Side-chain requirements for a minibinder against a Methanobrevibacter adhesin-like protein

The site on this adhesin-like protein from Methanobrevibacter posed a problem of mixed chemistry. Its helices presented aliphatic and aromatic side chains interspersed with acids and bases, so a binder had to cover apolar surface while accommodating the neighbouring charges. The starting design was a 69-residue minibinder with two helices joined by a loop.

Target sequence: MLYYRGAGWADWDLDNFGSRISYIDDFPFNILKALLSYFETGDEQSVEFNAEGWFYTFKFSSDVRVGERVIYESTIDFANDFICEIEERMGLWAFFPSRRTSDEDYYELVDLIVKIRTELLDKDLINKWIDIISQS

Starting binder sequence: MSEEEIEEIIADIRKTLKRKEKVFDEIIDEIMKGYDEDKKEAVKERYRDRFEKLEERLIKVIEEAAKKQ

The predicted pose of the binder on its target:
């Protein structure tokens, strides 16, 4: 889903969406914060990207959209895939934004990941255990 | 649903969350490789509190759902 190009550039590489990501954006913190807010509130969240020549906006609700295009049918599935990809290269992604340079920035990335993983687990287990009881 | 059946489900919830907590410990150990043990333990303590709250919520939901039967 992500490709690191270098020199302050990355790319979205999705089946139905591709665009560049500039290090002037607070990526991936902006996405993780929006995901966390969506899981905590249920309200649609938006993340604008400045691709240095044009703008695009991710919207997180039950699905993930850019403009009218559905990028992921499930925001939960997007969050799982996204977190897995960030975790594989933590040192790269924690310091991708031009303003992110310290150990505290790394700790913030870890904290966001843990919070989102806990939210995802909560949703999964509640539904699973309720289903078991209703079958009794 | 019998009280015994409900307590068995609650025991399973606790066991499941304990296993998931261990998975989170392993994730933290990997992504914080090379960081101070104090920093790792601080992160682990934060989500242990979240796991306790999750356990309480799941038990409450289960007990409430069982009353509707």
């Amino acid at each position: 889903m992500l490709y690191y190009r270098g020199a302050g550039w990355a790319d979205w590489d999705l089946d139905n969406f591709g665009s560049r990501i500039s290090y002037i954006d607070d990526f991936p913190f902006n996405i993780l914060k929006a995901l966390l807010s969506y899981f905590e509130t249920g309200d649609e969240q938006s993340v604008e990207f400045n691709a240095e020549g044009w703008f695009y906006t991710f919207k997180f609700s039950s699905d993930v959209r850019v403009g009218e295009r559905v990028i992921y049918e499930s925001t939960i599935d997007f969050a799982n895939d996204f977190i897995c990809e960030i975790e594989e290269r933590m040192g790269l992604w924690a310091f991708f934004p031009s303003r992110r340079t310290s150990d505290e920035d790394y700790y913030e990335l870890v904290d966001l990941i843990v919070k989102i993983r806990t939210e995802l687990l909560d949703k999964d287990l509640i539904n699973k255990w309720i289903d078991i009881i209703s079958q009794s | 649903m019998s009280e015994e059946e409900i307590e068995e489900i609650i025991a399973d919830i606790r066991k499941t969350l304990k296993r998931k907590e261990k998975v989170f410990d392993e994730i933290i150990d990997e992504i914080m490789k090379g960081y101070d043990e104090d920093k790792k333990e601080a992160v682990k303590e934060r989500y242990r509190d979240r796991f306790e709250k999750l356990e309480e919520r799941l038990i409450k939901v289960i007990e409430e759902a069982a009353k509707k039967q």

All structures and binding outcomes were computed, and none was tested by experiment. Each mutant was compared with the baseline, the best design up to that point. Residues numbered up to 69 below belong to the binder, and those with higher numbers to the target.

I9L+T16I+R57Y, applied to the starting design, yielded a much looser predicted binder. Ile9 and, marginally, Thr16 had touched the target's Trp129, while Arg57 had formed a salt bridge with Asp122. Tyrosine could not supply that charge, but the mutant had no reliable pose and the replacements could not be judged separately.

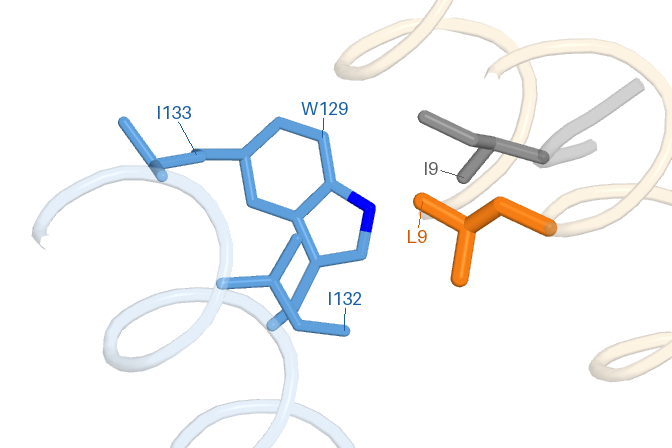
I9L near the target's Trp129, Ile132 and Ile133, with the old side chain gray, the new one orange and target residues blue. These views use one predicted model apiece and draw its polar contacts as dashes; the text follows the consensus of the predictions, so the two can differ.

Checked computationally, L58H+A65T looked like an upgrade. On the second helix, His58 kept the leucine's packing against the target's Leu125 and Ile126 and added a hydrogen bond to Asp122, while Thr65 lay on Ile133 as alanine had. Histidine plausibly suited this border between apolar and acidic surface, although its share was not isolated. Both replacements entered the baseline.

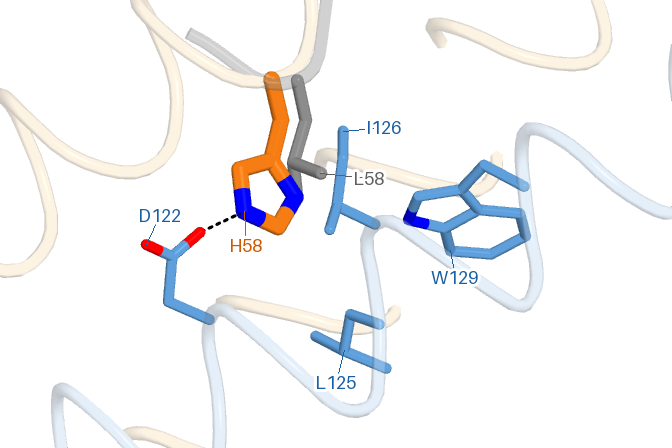
L58H with the target's Asp122, Leu125, Ile126 and Trp129.

According to the model, I31V probably impaired recognition severely. Near the end of the first helix, valine retained the backbone hydrogen bond to the target's Tyr106 and the packing on Met90 and Val110, but no longer reached Glu87. The shorter side chain may have underfilled this space, though the penalty was large for so modest a change.

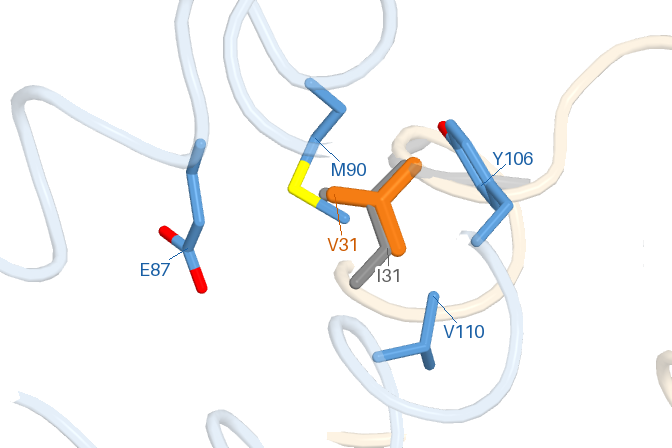
I31V with the target's Glu87, Met90, Tyr106 and Val110.

When I13R was introduced, predicted binding declined sharply. Ile13, on the first helix, had rested against the target's Trp129, and the mutant could not be placed with confidence. A long, charged side chain was presumably hard to accommodate in this apolar contact.

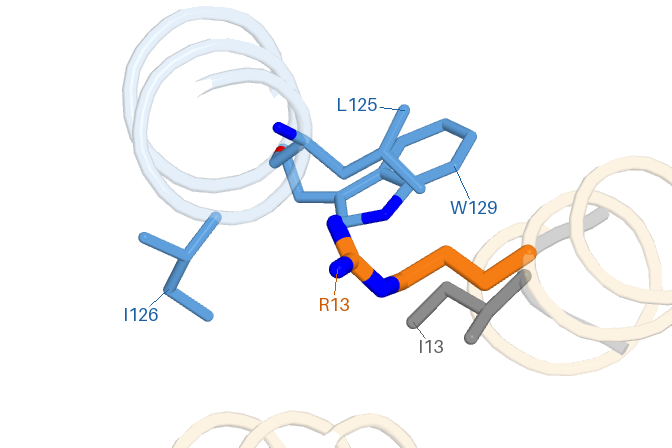
I13R laid onto the earlier design's pose, beside the target's Leu125, Ile126 and Trp129.

I28R shifted predicted binding very unfavorably. Ile28, further along the same helix, had covered the target's Val114, and again no dependable pose emerged. The likely cost was burying a charge against a side chain that offered no polar partner.

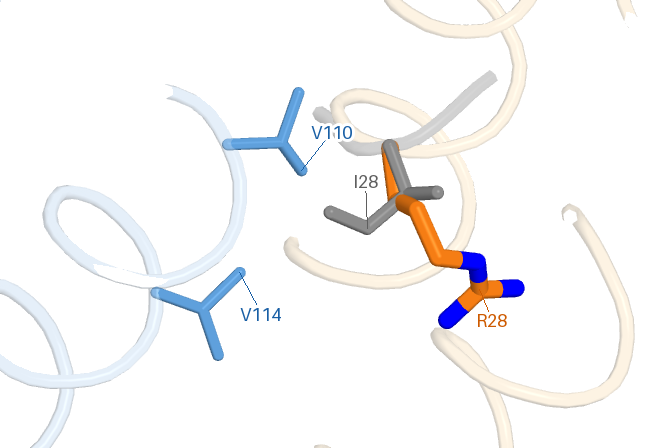
I28R near the target's Val110 and Val114.

I9T+D12P+K39N yielded a far weaker binder in the model. Ile9 had grazed the target's Ile132 and Ile133, Asp12 had lain against Trp129, and Lys39 against Tyr107. Proline lacks the amide hydrogen that a helix needs and may have disrupted the first one, but the pose was too uncertain to assign a cause.

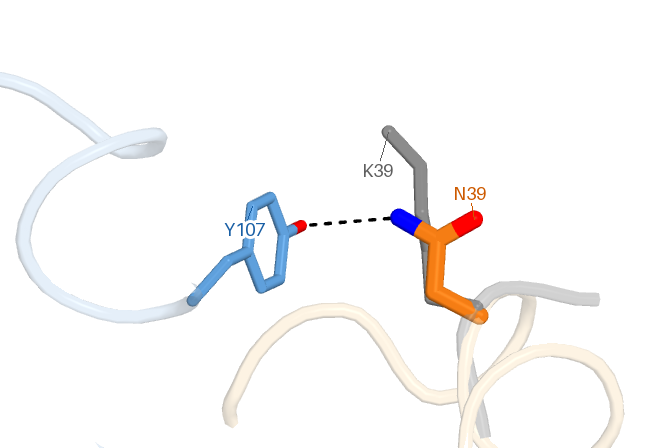
K39N near the target's Tyr107.

In silico, L17M+I27V+Y35L looked like a downgrade. Val27 still met the target's Arg117, and Leu35 in the loop still met Tyr106 and Tyr107. Met17, however, only brushed Leu125, against which leucine had packed, making position 17 a possible source of the loss.

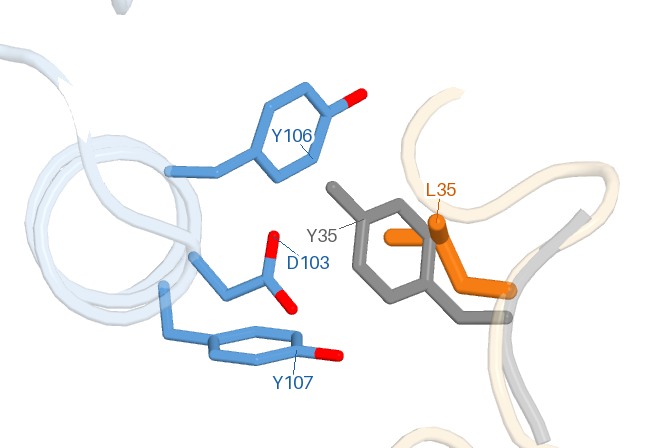
Y35L with the target's Asp103, Tyr106 and Tyr107.

The model indicated that L54N probably weakened recognition greatly. Leu54, on the second helix, had packed against the target's Thr118 and Asp122, and asparagine gave no credible pose. Despite those polar neighbours, the position appeared to need a hydrophobic side chain, perhaps partly to support the binder's own fold.

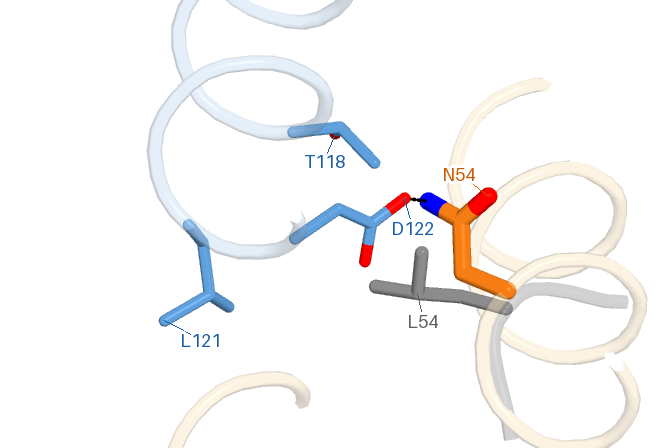
L54N near the target's Thr118, Leu121 and Asp122.

With K20E introduced, predicted binding improved markedly. Glu20, on the first helix, lay against the target's Leu121 just as lysine had, and formed no salt bridge. Leu17 and Leu54 gained contact with Leu121 while Phe24 lost it. The charge reversal may have eased electrostatic repulsion, but the contacts did not account for the size of the gain. K20E was carried forward.

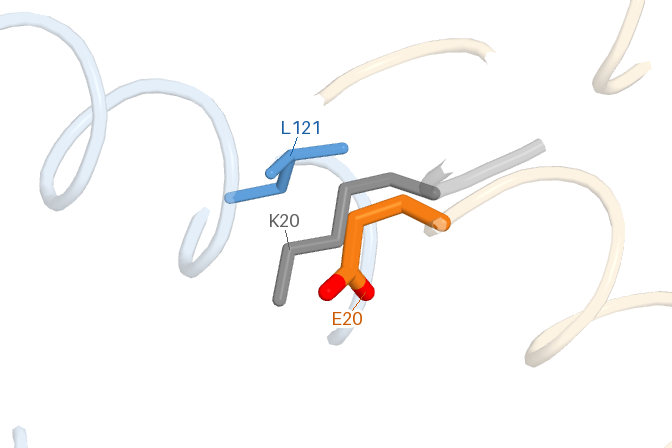
K20E with the target's Leu121.

Placed in this baseline, L17I moved predicted binding unfavorably. Leucine had packed on the target's Leu121 and Leu125, whereas isoleucine made only glancing contact with Leu125. Together with the earlier methionine, this suggested that the position depended on leucine's shape as well as its hydrophobicity.

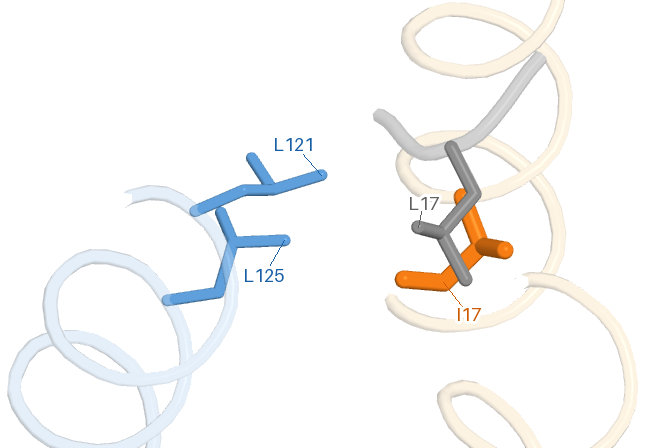
L17I with the target's Leu121 and Leu125.

E20I+I27R gave a much looser computed binder. Ile20 stayed on the target's Leu121, while Arg27 exchanged the isoleucine's packing on Arg117 for a salt bridge with Glu87. That pairing evidently did not compensate, although the removal of the favorable glutamate and the introduction of arginine could not be disentangled.

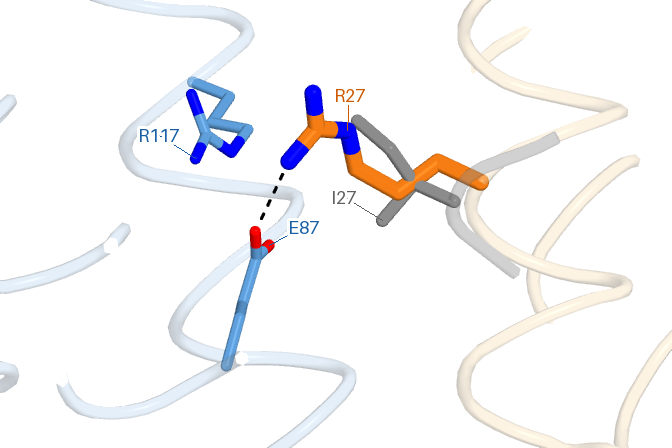
I27R with the target's Glu87 and Arg117.

On computation, M1I+T16E looked neutral and was not retained. Ile1 reproduced the terminal methionine's contacts with the target's Ile133 and Ser136. Glu16 remained on Leu125 and added a salt bridge to Lys128, whose benefit may have been offset by the cost of stripping water from both charges.

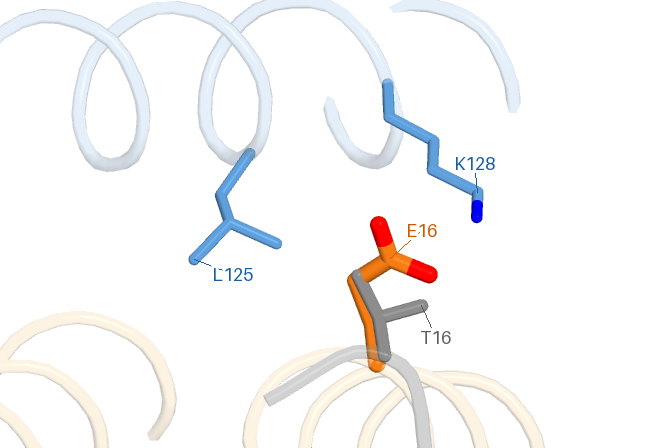
T16E with the target's Leu125 and Lys128.

By the model's estimate, I13V+Y35L+I62V probably enhanced recognition. Val13 kept the contact with the target's Trp129, Val62 kept those with Trp129 and Ile133, and Leu35 held Tyr106 but released Tyr107. Elsewhere, Phe24 gained Thr118 and Leu121, while Leu17 and Leu54 lost some packing. Smaller side chains may have let the helices settle differently. All three joined the baseline without individual credit, Y35L having also appeared in a poorer mutant.

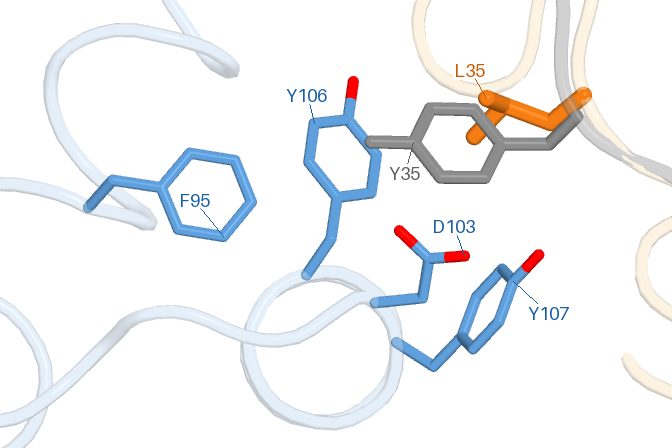
Y35L with the target's Phe95, Asp103, Tyr106 and Tyr107.

When E55G+R57K was introduced, predicted binding held about steady, and the baseline was kept. Position 55 had no persistent target contact before or after. Lys57 lost the arginine's packing on the target's Ile126 but preserved the salt bridge to Asp122, suggesting that either cation could serve.

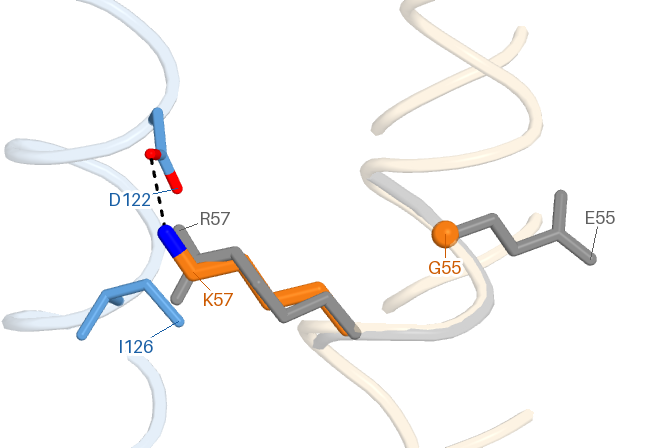
R57K and E55G with the target's Asp122 and Ile126.

L54F+V61I left predicted binding roughly where it was and was not adopted. Phe54 extended from the target's Asp122 to Thr118, and Ile61 from Ile126 to Ile130, while Arg57 slipped off Ile126. This stretch of the second helix apparently accepted larger hydrophobic groups without profiting from them.

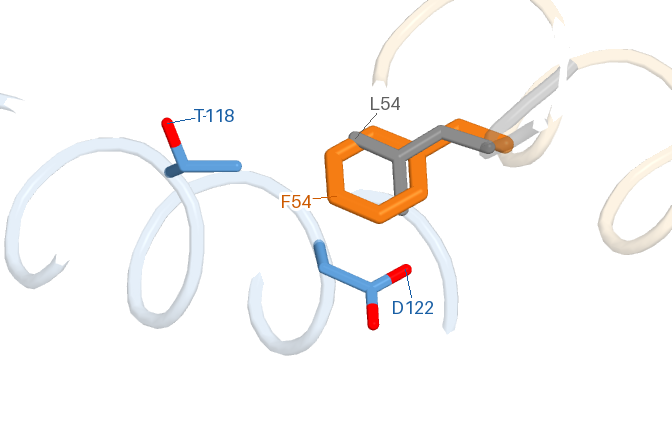
L54F with the target's Thr118 and Asp122.

V43F yielded a looser predicted binder. Early in the second helix, valine had packed on the target's Val110, and phenylalanine also reached Tyr107 and Asp111. The ring may have crowded the interface or shielded Asp111, the salt-bridge partner of the binder's Arg46.

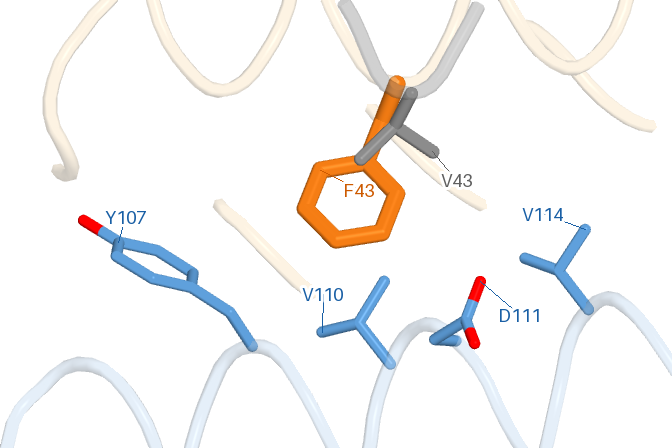
V43F with the target's Tyr107, Val110, Asp111 and Val114.

Evaluated computationally, T16F+R46K+V61Y looked like a major downgrade. Phe16 kept the target's Trp129 but traded Leu125 for Lys128, and Tyr61 spread from Ile126 to Ile130 as Val62 lost Ile133. Lys46 maintained the bridge to Asp111, yet it and Arg50 now lay close to the target's Lys115. Repulsion and aromatic bulk were both plausible causes.

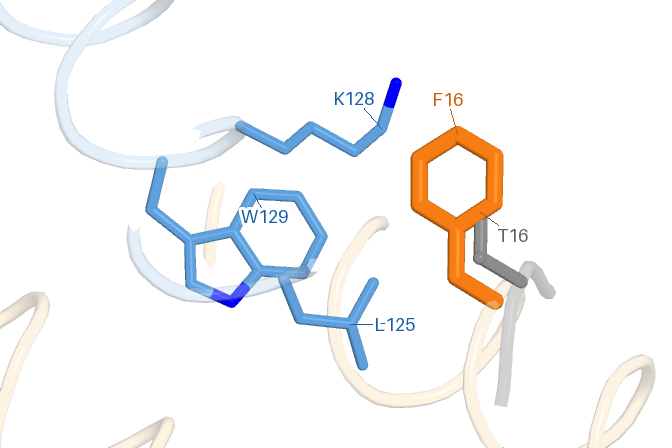
T16F with the target's Leu125, Lys128 and Trp129.

In the model, F24Q+I27L+I31L probably impaired recognition. The leucines reproduced the isoleucines' contacts, but Gln24 retained only the target's Arg117, giving up Thr118 and Leu121. Loss of the ring's broad apolar face was the most visible explanation, though it was not tested alone.

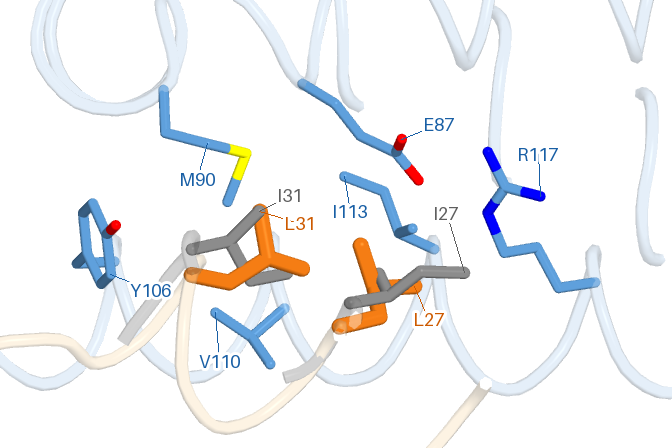
I31L and I27L with the target's Glu87, Met90, Tyr106, Val110, Ile113 and Arg117.

When L17R+M32W was introduced, predicted binding fell steeply. Arg17 lost the target's Leu125 and found no lasting partner. Trp32 added Tyr106 to the methionine's contacts with Tyr107 and Val110, but Ile31 came away from Val110 and Ile27 from Arg117. Either the charge or the bulky indole could have unsettled the first helix.

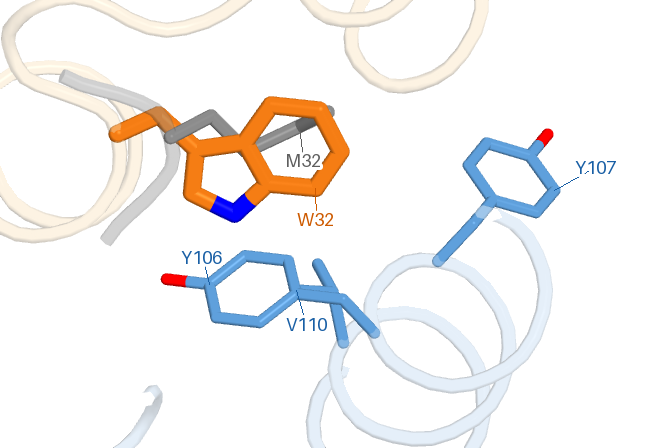
M32W with the target's Tyr106, Tyr107 and Val110.

The best design overall therefore carried I13V+K20E+Y35L+L58H+I62V+A65T. It was predicted to bind far better than the starting design, with a confidently modelled interface.

Final binder sequence: MSEEEIEEIIADVRKTLKREEKVFDEIIDEIMKGLDEDKKEAVKERYRDRFEKLEERHIKVVEETAKKQ

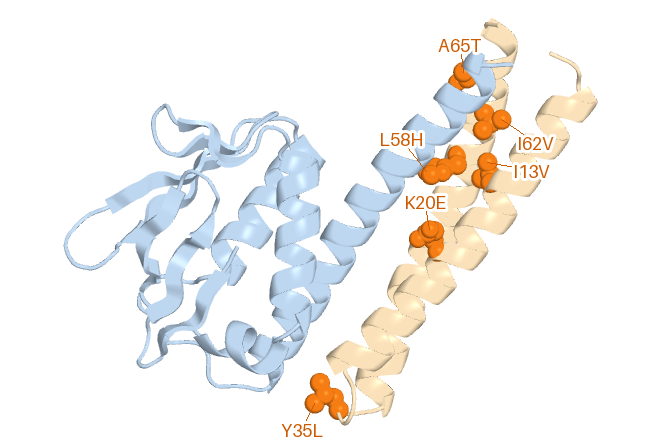
The final complex, with the target pale blue, the binder pale orange and the side chains that differed from the start as orange spheres.

Overall, the predictions favored closely fitted apolar side chains along the target's helical face. On the binder's first helix, these were valine or isoleucine at 13 against Trp129, leucine at 17 against Leu125, isoleucine at 28 against Val114 and isoleucine at 31 against Met90 and Val110. The second helix needed a hydrophobic residue at 54 and preferred compact valine to phenylalanine at 43. Evidence for Phe24, Leu35, Val62 and Thr65 came only from combined replacements.

Among polar residues, glutamate was strongly preferred to lysine at 20. The best design also paired His58 and a cation at 57 with the target's Asp122, and Arg46 with Asp111. The predictions argued against arginine in the first helix's apolar contacts, asparagine at 54 and shortening Ile31, and more tentatively against helical proline and positive charge near the target's Lys115. Extra aromatic bulk or additional salt bridges gave no assurance of better predicted binding.